The site on this Fe-S cluster protein from Candidatus Magasanikbacteria poses a mixed chemical problem. Aromatic and aliphatic side chains lie beside acidic ones along a helix, with a cysteine-bearing loop nearby. A binder has to cover the greasy surface without leaving the neighboring polar groups cut off from both water and partners.

Target sequence: MNMYQEELLDHYWHPKNRGNTHDASFSATEHNPLCGDTLTITARVEHDILADIKFNGNGCAISQAAADLLTESLAGKTIQNAGMFSPDAMRTLLNVPISGAREKCALLALTAFQKGLNDYAHN

The starting design is a helical minibinder of 67 residues: PPSPEEESERRRRAFRRLMARLEALGLPPAEAAAELARAGELTREEREHLRAYAEIMGDADVIRAVQ

All structures and binding outcomes here are computed, not measured. Each variant adds one mutation to the working design, the best so far, and is compared with it. Only improvements are carried forward.

Binder A52, in helix 3, rests against target Y12 and W13. Does A52I help, hurt or make no difference?

Prediction: It is neutral. Isoleucine keeps both aromatic contacts and reaches target A61. Elsewhere, binder M57 gains target V96, while binder F15 loses target M1. There seems to be room for a larger nonpolar group, but little reward.

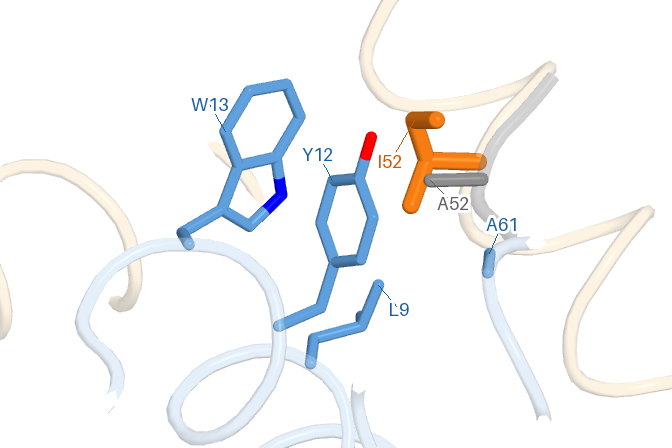
A52I, with the old side chain gray, the new one orange, and target L9, Y12, W13 and A61 blue. Here and below, any dashes link polar atoms that lie close in one sampled model; some don't hold up in repeat predictions, and the text doesn't count them.

Binder H49, also in helix 3, leans on target W13. Should the H49I variant be expected to bind worse than the working design?

Prediction: No, about the same. Isoleucine still touches W13. Binder F15 and M19 pick up target E6 and M1, respectively, and binder R11 leaves target H14. Nonpolar character alone appears insufficient to improve this position.

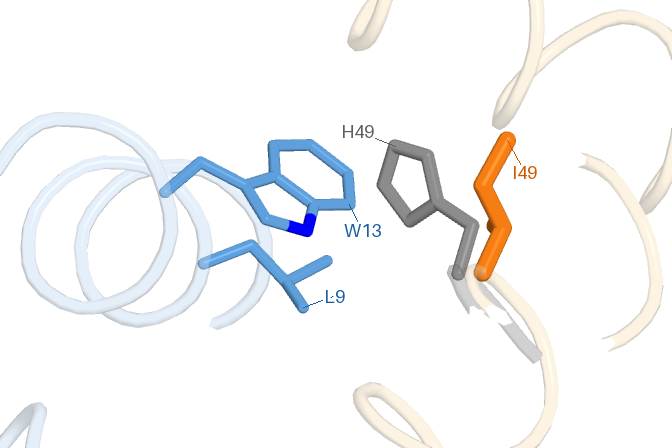
H49I beside target L9 and W13.

H49E gives that same neighbor of target W13 a negative charge. Does the variant lose modelled affinity?

Prediction: No, affinity is preserved. Glutamate lies against W13 and hydrogen-bonds to it, while binder R11 again loses target H14. The new bond may only repay the cost of taking water away from a carboxylate.

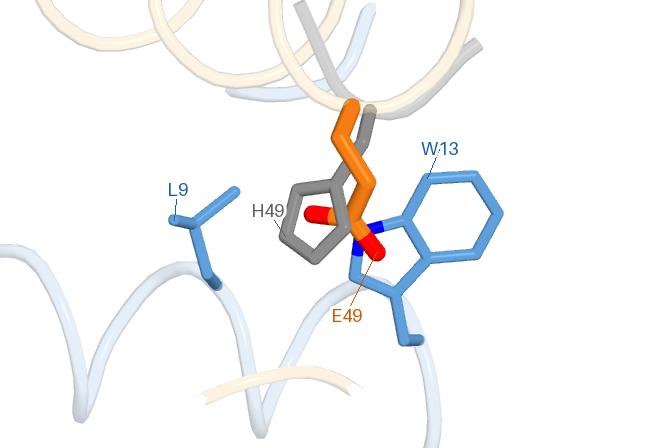
H49E with target L9 and W13.

A52Q replaces the binder methyl group touching target Y12 and W13 with a longer, amide-tipped chain. What is the computed effect on affinity?

Prediction: Affinity decreases. The complex cannot be modelled reliably, so the new contacts are unknown. Since isoleucine is tolerated, polarity beside the aromatic rings is a likelier cause than size alone.

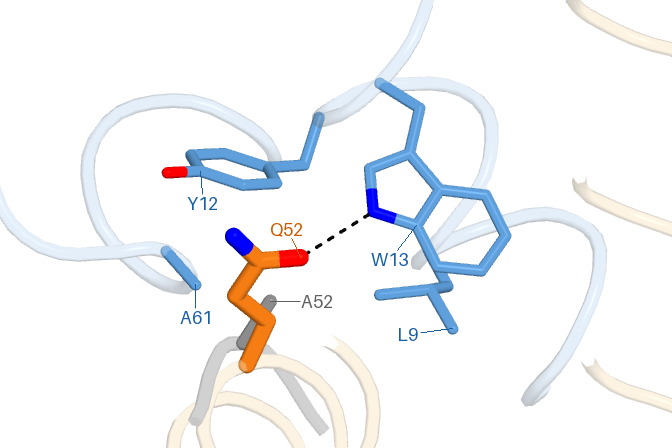
A52Q among target L9, Y12, W13 and A61.

A52T puts a small, branched alcohol where alanine meets target Y12 and W13. Is it helpful, harmful or neutral?

Prediction: It hurts, and no dependable binding geometry emerges. Threonine branches as isoleucine does, which points to its hydroxyl as the likely liability.

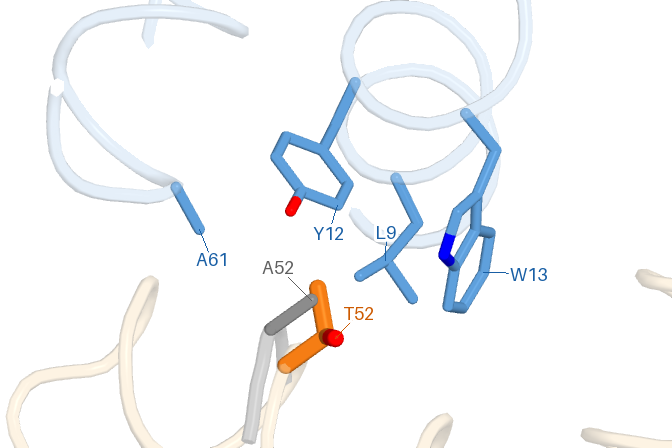
A52T near target L9, Y12, W13 and A61.

Binder E48, in helix 3, touches target W13. Is E48W expected to weaken binding?

Prediction: Yes, it binds worse than the working design. Tryptophan contacts target Y12 and W13 and hydrogen-bonds to Y12, and binder F15 also reaches W13. These added contacts do not explain the decline.

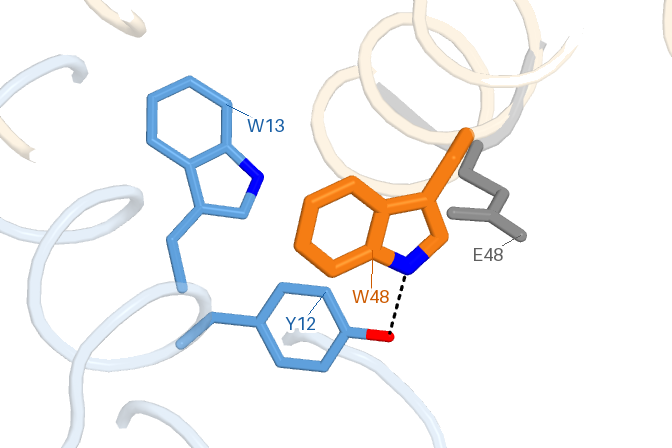
E48W alongside target Y12 and W13.

Binder I56, in helix 3, nestles against target L8, L9 and A61, and its backbone hydrogen-bonds to target R102. Does I56F cost predicted affinity?

Prediction: Yes, a great deal is lost. The binder can no longer be placed with confidence. A rigid ring probably fits poorly in a space suited to a compact aliphatic group.

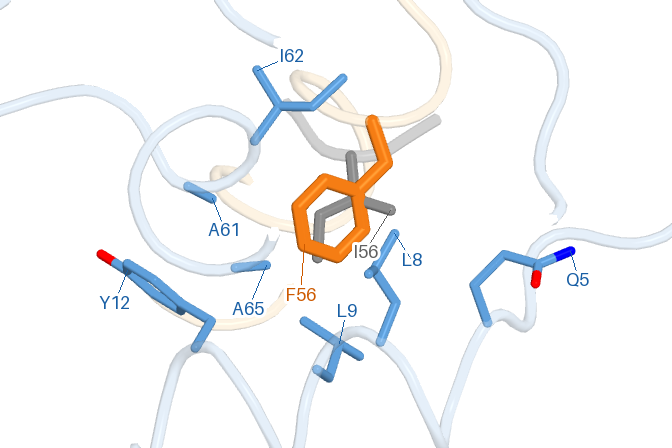
I56F amid target Q5, L8, L9, Y12, A61, I62 and A65.

Binder E55, in helix 3, lies against target C60 and A61 and hydrogen-bonds to the A61 backbone. How does E55F affect modelled affinity?

Prediction: Affinity falls sharply, and the bound arrangement is uncertain. Phenylalanine cannot accept a hydrogen bond as a carboxylate does, so the mutation probably removes a polar anchor where the target's loop enters a helix.

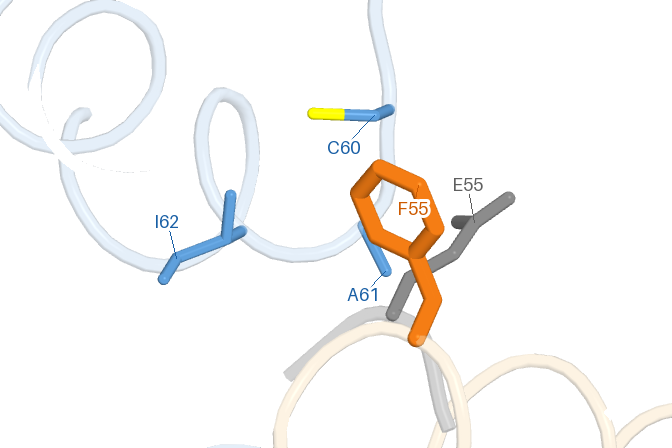
E55F next to target C60, A61 and I62.

H49M swaps the binder histidine on target W13 for a flexible thioether. Does it help, hurt or change nothing?

Prediction: It helps, and H49M joins the working design. Methionine keeps the W13 contact, binder F15 gains target E6 and W13, and binder R11 loses target H14. Because isoleucine and glutamate are neutral here, the benefit may come from how a pliable, sulfur-containing chain settles against the indole ring.

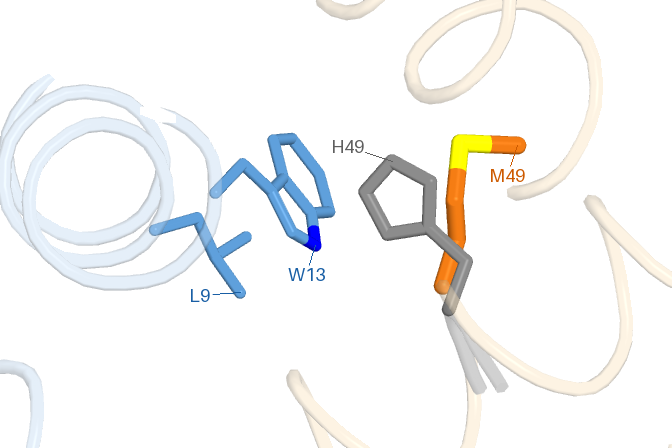
H49M with target L9 and W13.

Binder R16, in helix 1, runs along target E6 and forms a salt bridge with it. Should R16K be expected to bind worse?

Prediction: Yes, worse than the working design. Lysine retains the salt bridge but not the packing, and binder F15 also loses E6. Arginine's broad, flat end seems to supply something beyond charge.

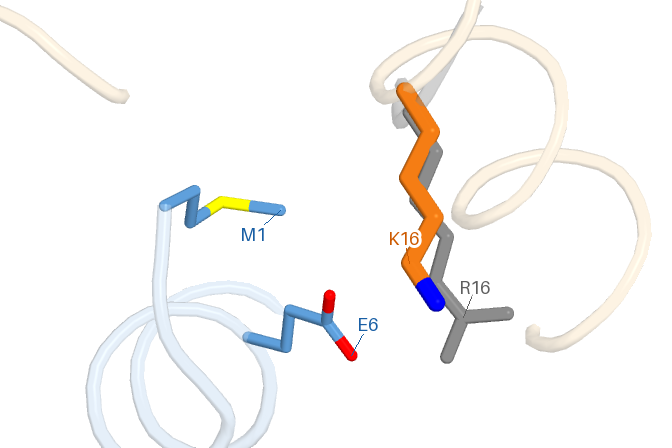
R16K near target M1 and E6.

I56M removes the branching from the binder residue that touches target L8, L9 and A61 and bonds through its backbone to target R102. Is computed affinity lost?

Prediction: Yes, and the loss is large. Methionine reaches the same nonpolar residues, but the R102 bond disappears, as does the contact of binder F15 with target E6. Isoleucine's shape may hold the backbone where that bond can form.

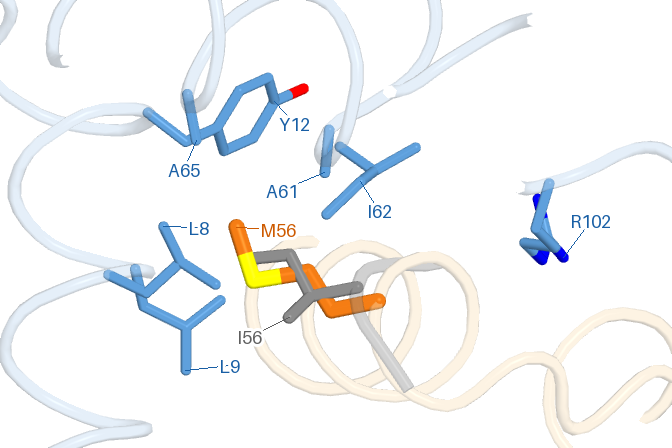
I56M among target L8, L9, Y12, A61, I62, A65 and R102.

Binder R11, in helix 1, rests on target W13. What does R11F do to predicted affinity?

Prediction: Affinity drops steeply. Phenylalanine touches target L9, D10, W13 and H14, and binder E48 gains W13. However, binder F15 loses W13 and binder E55 loses target C60. The ring may make its contacts at its neighbors' expense, and it also removes a positive charge near an acidic helix.

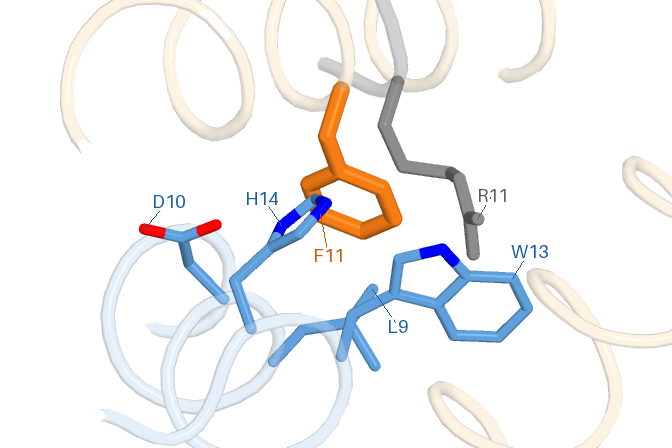
R11F beside target L9, D10, W13 and H14.

In the working design, binder E55 contacts target C60 and A61, bonds to the A61 backbone, and uses its own backbone to bond to target R102. Is E55Y helpful, harmful or neutral?

Prediction: It hurts badly, leaving no trustworthy model of the complex. Tyrosine can form hydrogen bonds, but its hydroxyl sits beyond a bulky ring and probably cannot stand in for the carboxylate.

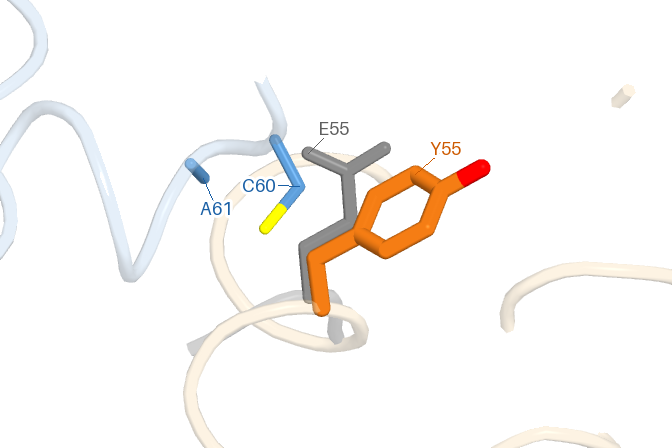
E55Y with target C60 and A61.

Binder F15, in helix 1, spans target E6, L9 and W13. Is the F15I variant expected to bind less well?

Prediction: Yes, it binds worse. Isoleucine touches target M1 and W13 instead. Binder Y53 and I56 both lose target L9, and binder R16 packs less against target E6. The short, branched side chain may loosen the cluster around L9.

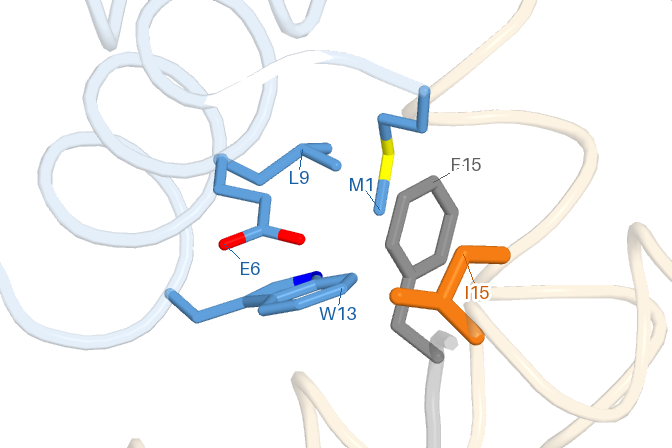
F15I near target M1, E6, L9 and W13.

Binder R12, in helix 1, forms salt bridges with target E6 and D10. Does the R12M variant lose modelled affinity?

Prediction: No, it gains affinity, and the working design becomes R12M/H49M. Methionine lies against target E6 and W13, while binder F15 leaves E6. Surface salt bridges compete with water and often contribute little, so covering more of the tryptophan may be the better trade.

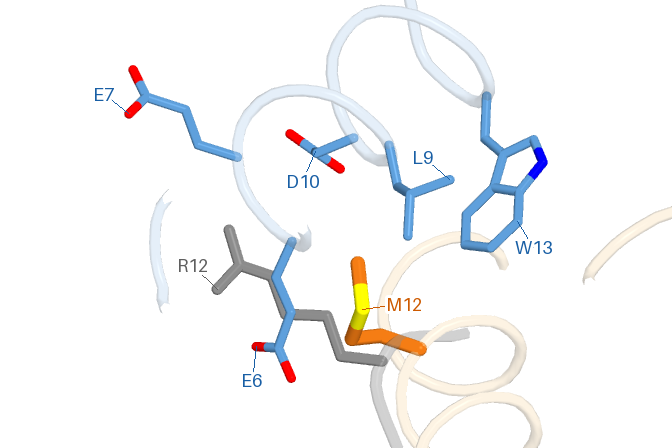
R12M alongside target E6, E7, L9, D10 and W13.

With R12M in place, binder E55 still touches target C60 and A61 and keeps its hydrogen bonds to A61 and R102. What is the computed effect of E55Y in this background?

Prediction: Affinity again decreases greatly. Tyrosine only grazes target A61, I62 and R102, and the hydrogen bonds are absent, which supports reading glutamate as an anchor.

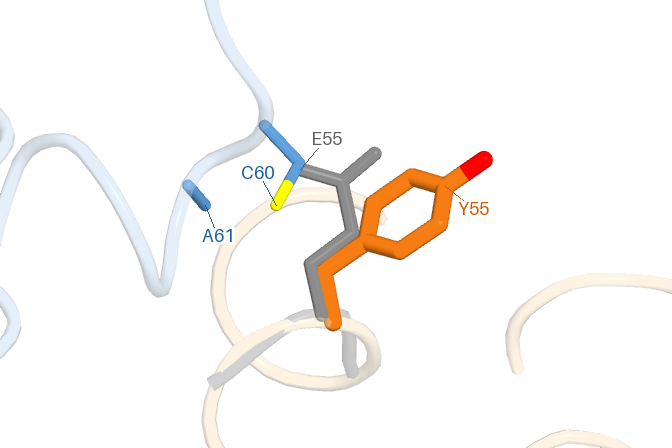
E55Y beside target C60 and A61.

Binder F15 now sits against target L9 and W13. Does F15L help, hurt or make no difference?

Prediction: It is neutral, so phenylalanine stays. Leucine touches target M1 and W13. Binder M12 takes up target L9, binder I56 gains target I62, and binder S8 loses target H14. Leucine may mimic phenylalanine better than isoleucine does, or M12 may compensate; the two mutations have different backgrounds, so these explanations cannot be separated.

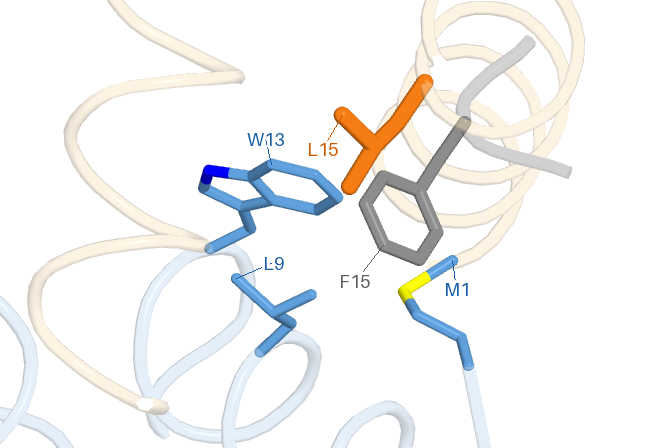
F15L with target M1, L9 and W13.

R11E reverses the charge of the binder arginine lying on target W13. Should weaker binding be expected?

Prediction: Yes, far weaker. Glutamate hardly reaches W13, although binder F15 gains target M1. Less cover for the indole and repulsion from target D10 are plausible causes. Together with R11F, this suggests a preference for a long, positive side chain.

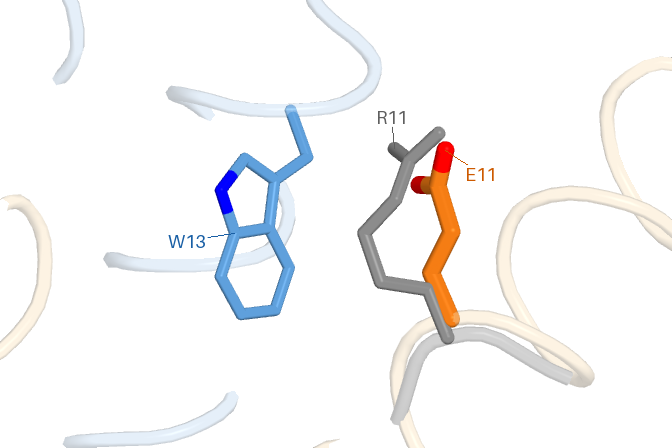
R11E next to target W13.

Binder A54, in helix 3, makes no lasting contact with the target. Does A54G reduce predicted affinity?

Prediction: No, affinity rises, and A54G is kept. Glycine has no steady contact either, but binder I56 gains target I62. A small adjustment of the helix is possible, though the contacts do not establish the cause.

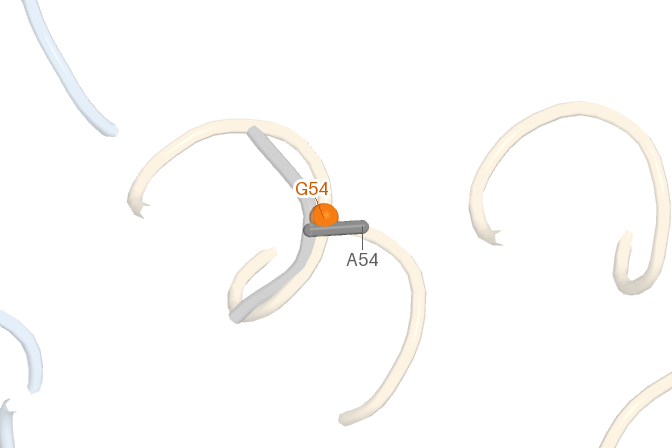
A54G, with no target residue close enough to be drawn.

The best design overall is R12M/H49M/A54G, which has a confidently modelled interface and is predicted to bind far better than the start: PPSPEEESERRMRAFRRLMARLEALGLPPAEAAAELARAGELTREEREMLRAYGEIMGDADVIRAVQ

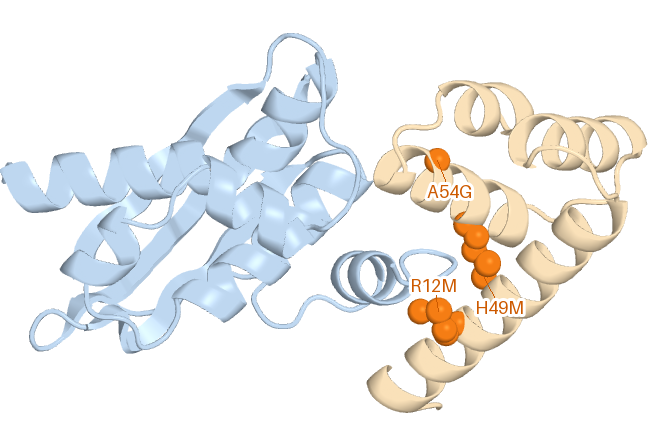
The whole final complex, with the target pale blue, the binder pale orange, and side chains that differ from the start as orange spheres.

The predictions favor a binder that surrounds target W13, using arginine at binder position 11, methionines at 12 and 49, phenylalanine or leucine at 15, and alanine or isoleucine at 52. Binder helix 3 also supplies two apparent anchors: glutamate at 55 for the backbone of target A61, and isoleucine at 56 for the nonpolar patch of target L8, L9, A61 and I62. Both bond through their backbones to target R102, and glycine is favored over alanine just before them, at 54. At binder position 16, arginine suits target E6 better than lysine does.

On the binder, the predictions argue against aromatic rings at 55, phenylalanine or methionine at 56, phenylalanine or glutamate at 11, polar side chains at 52, isoleucine at 15 and tryptophan at 48. Matching shape and polarity at each position appears to matter more than touching additional target residues.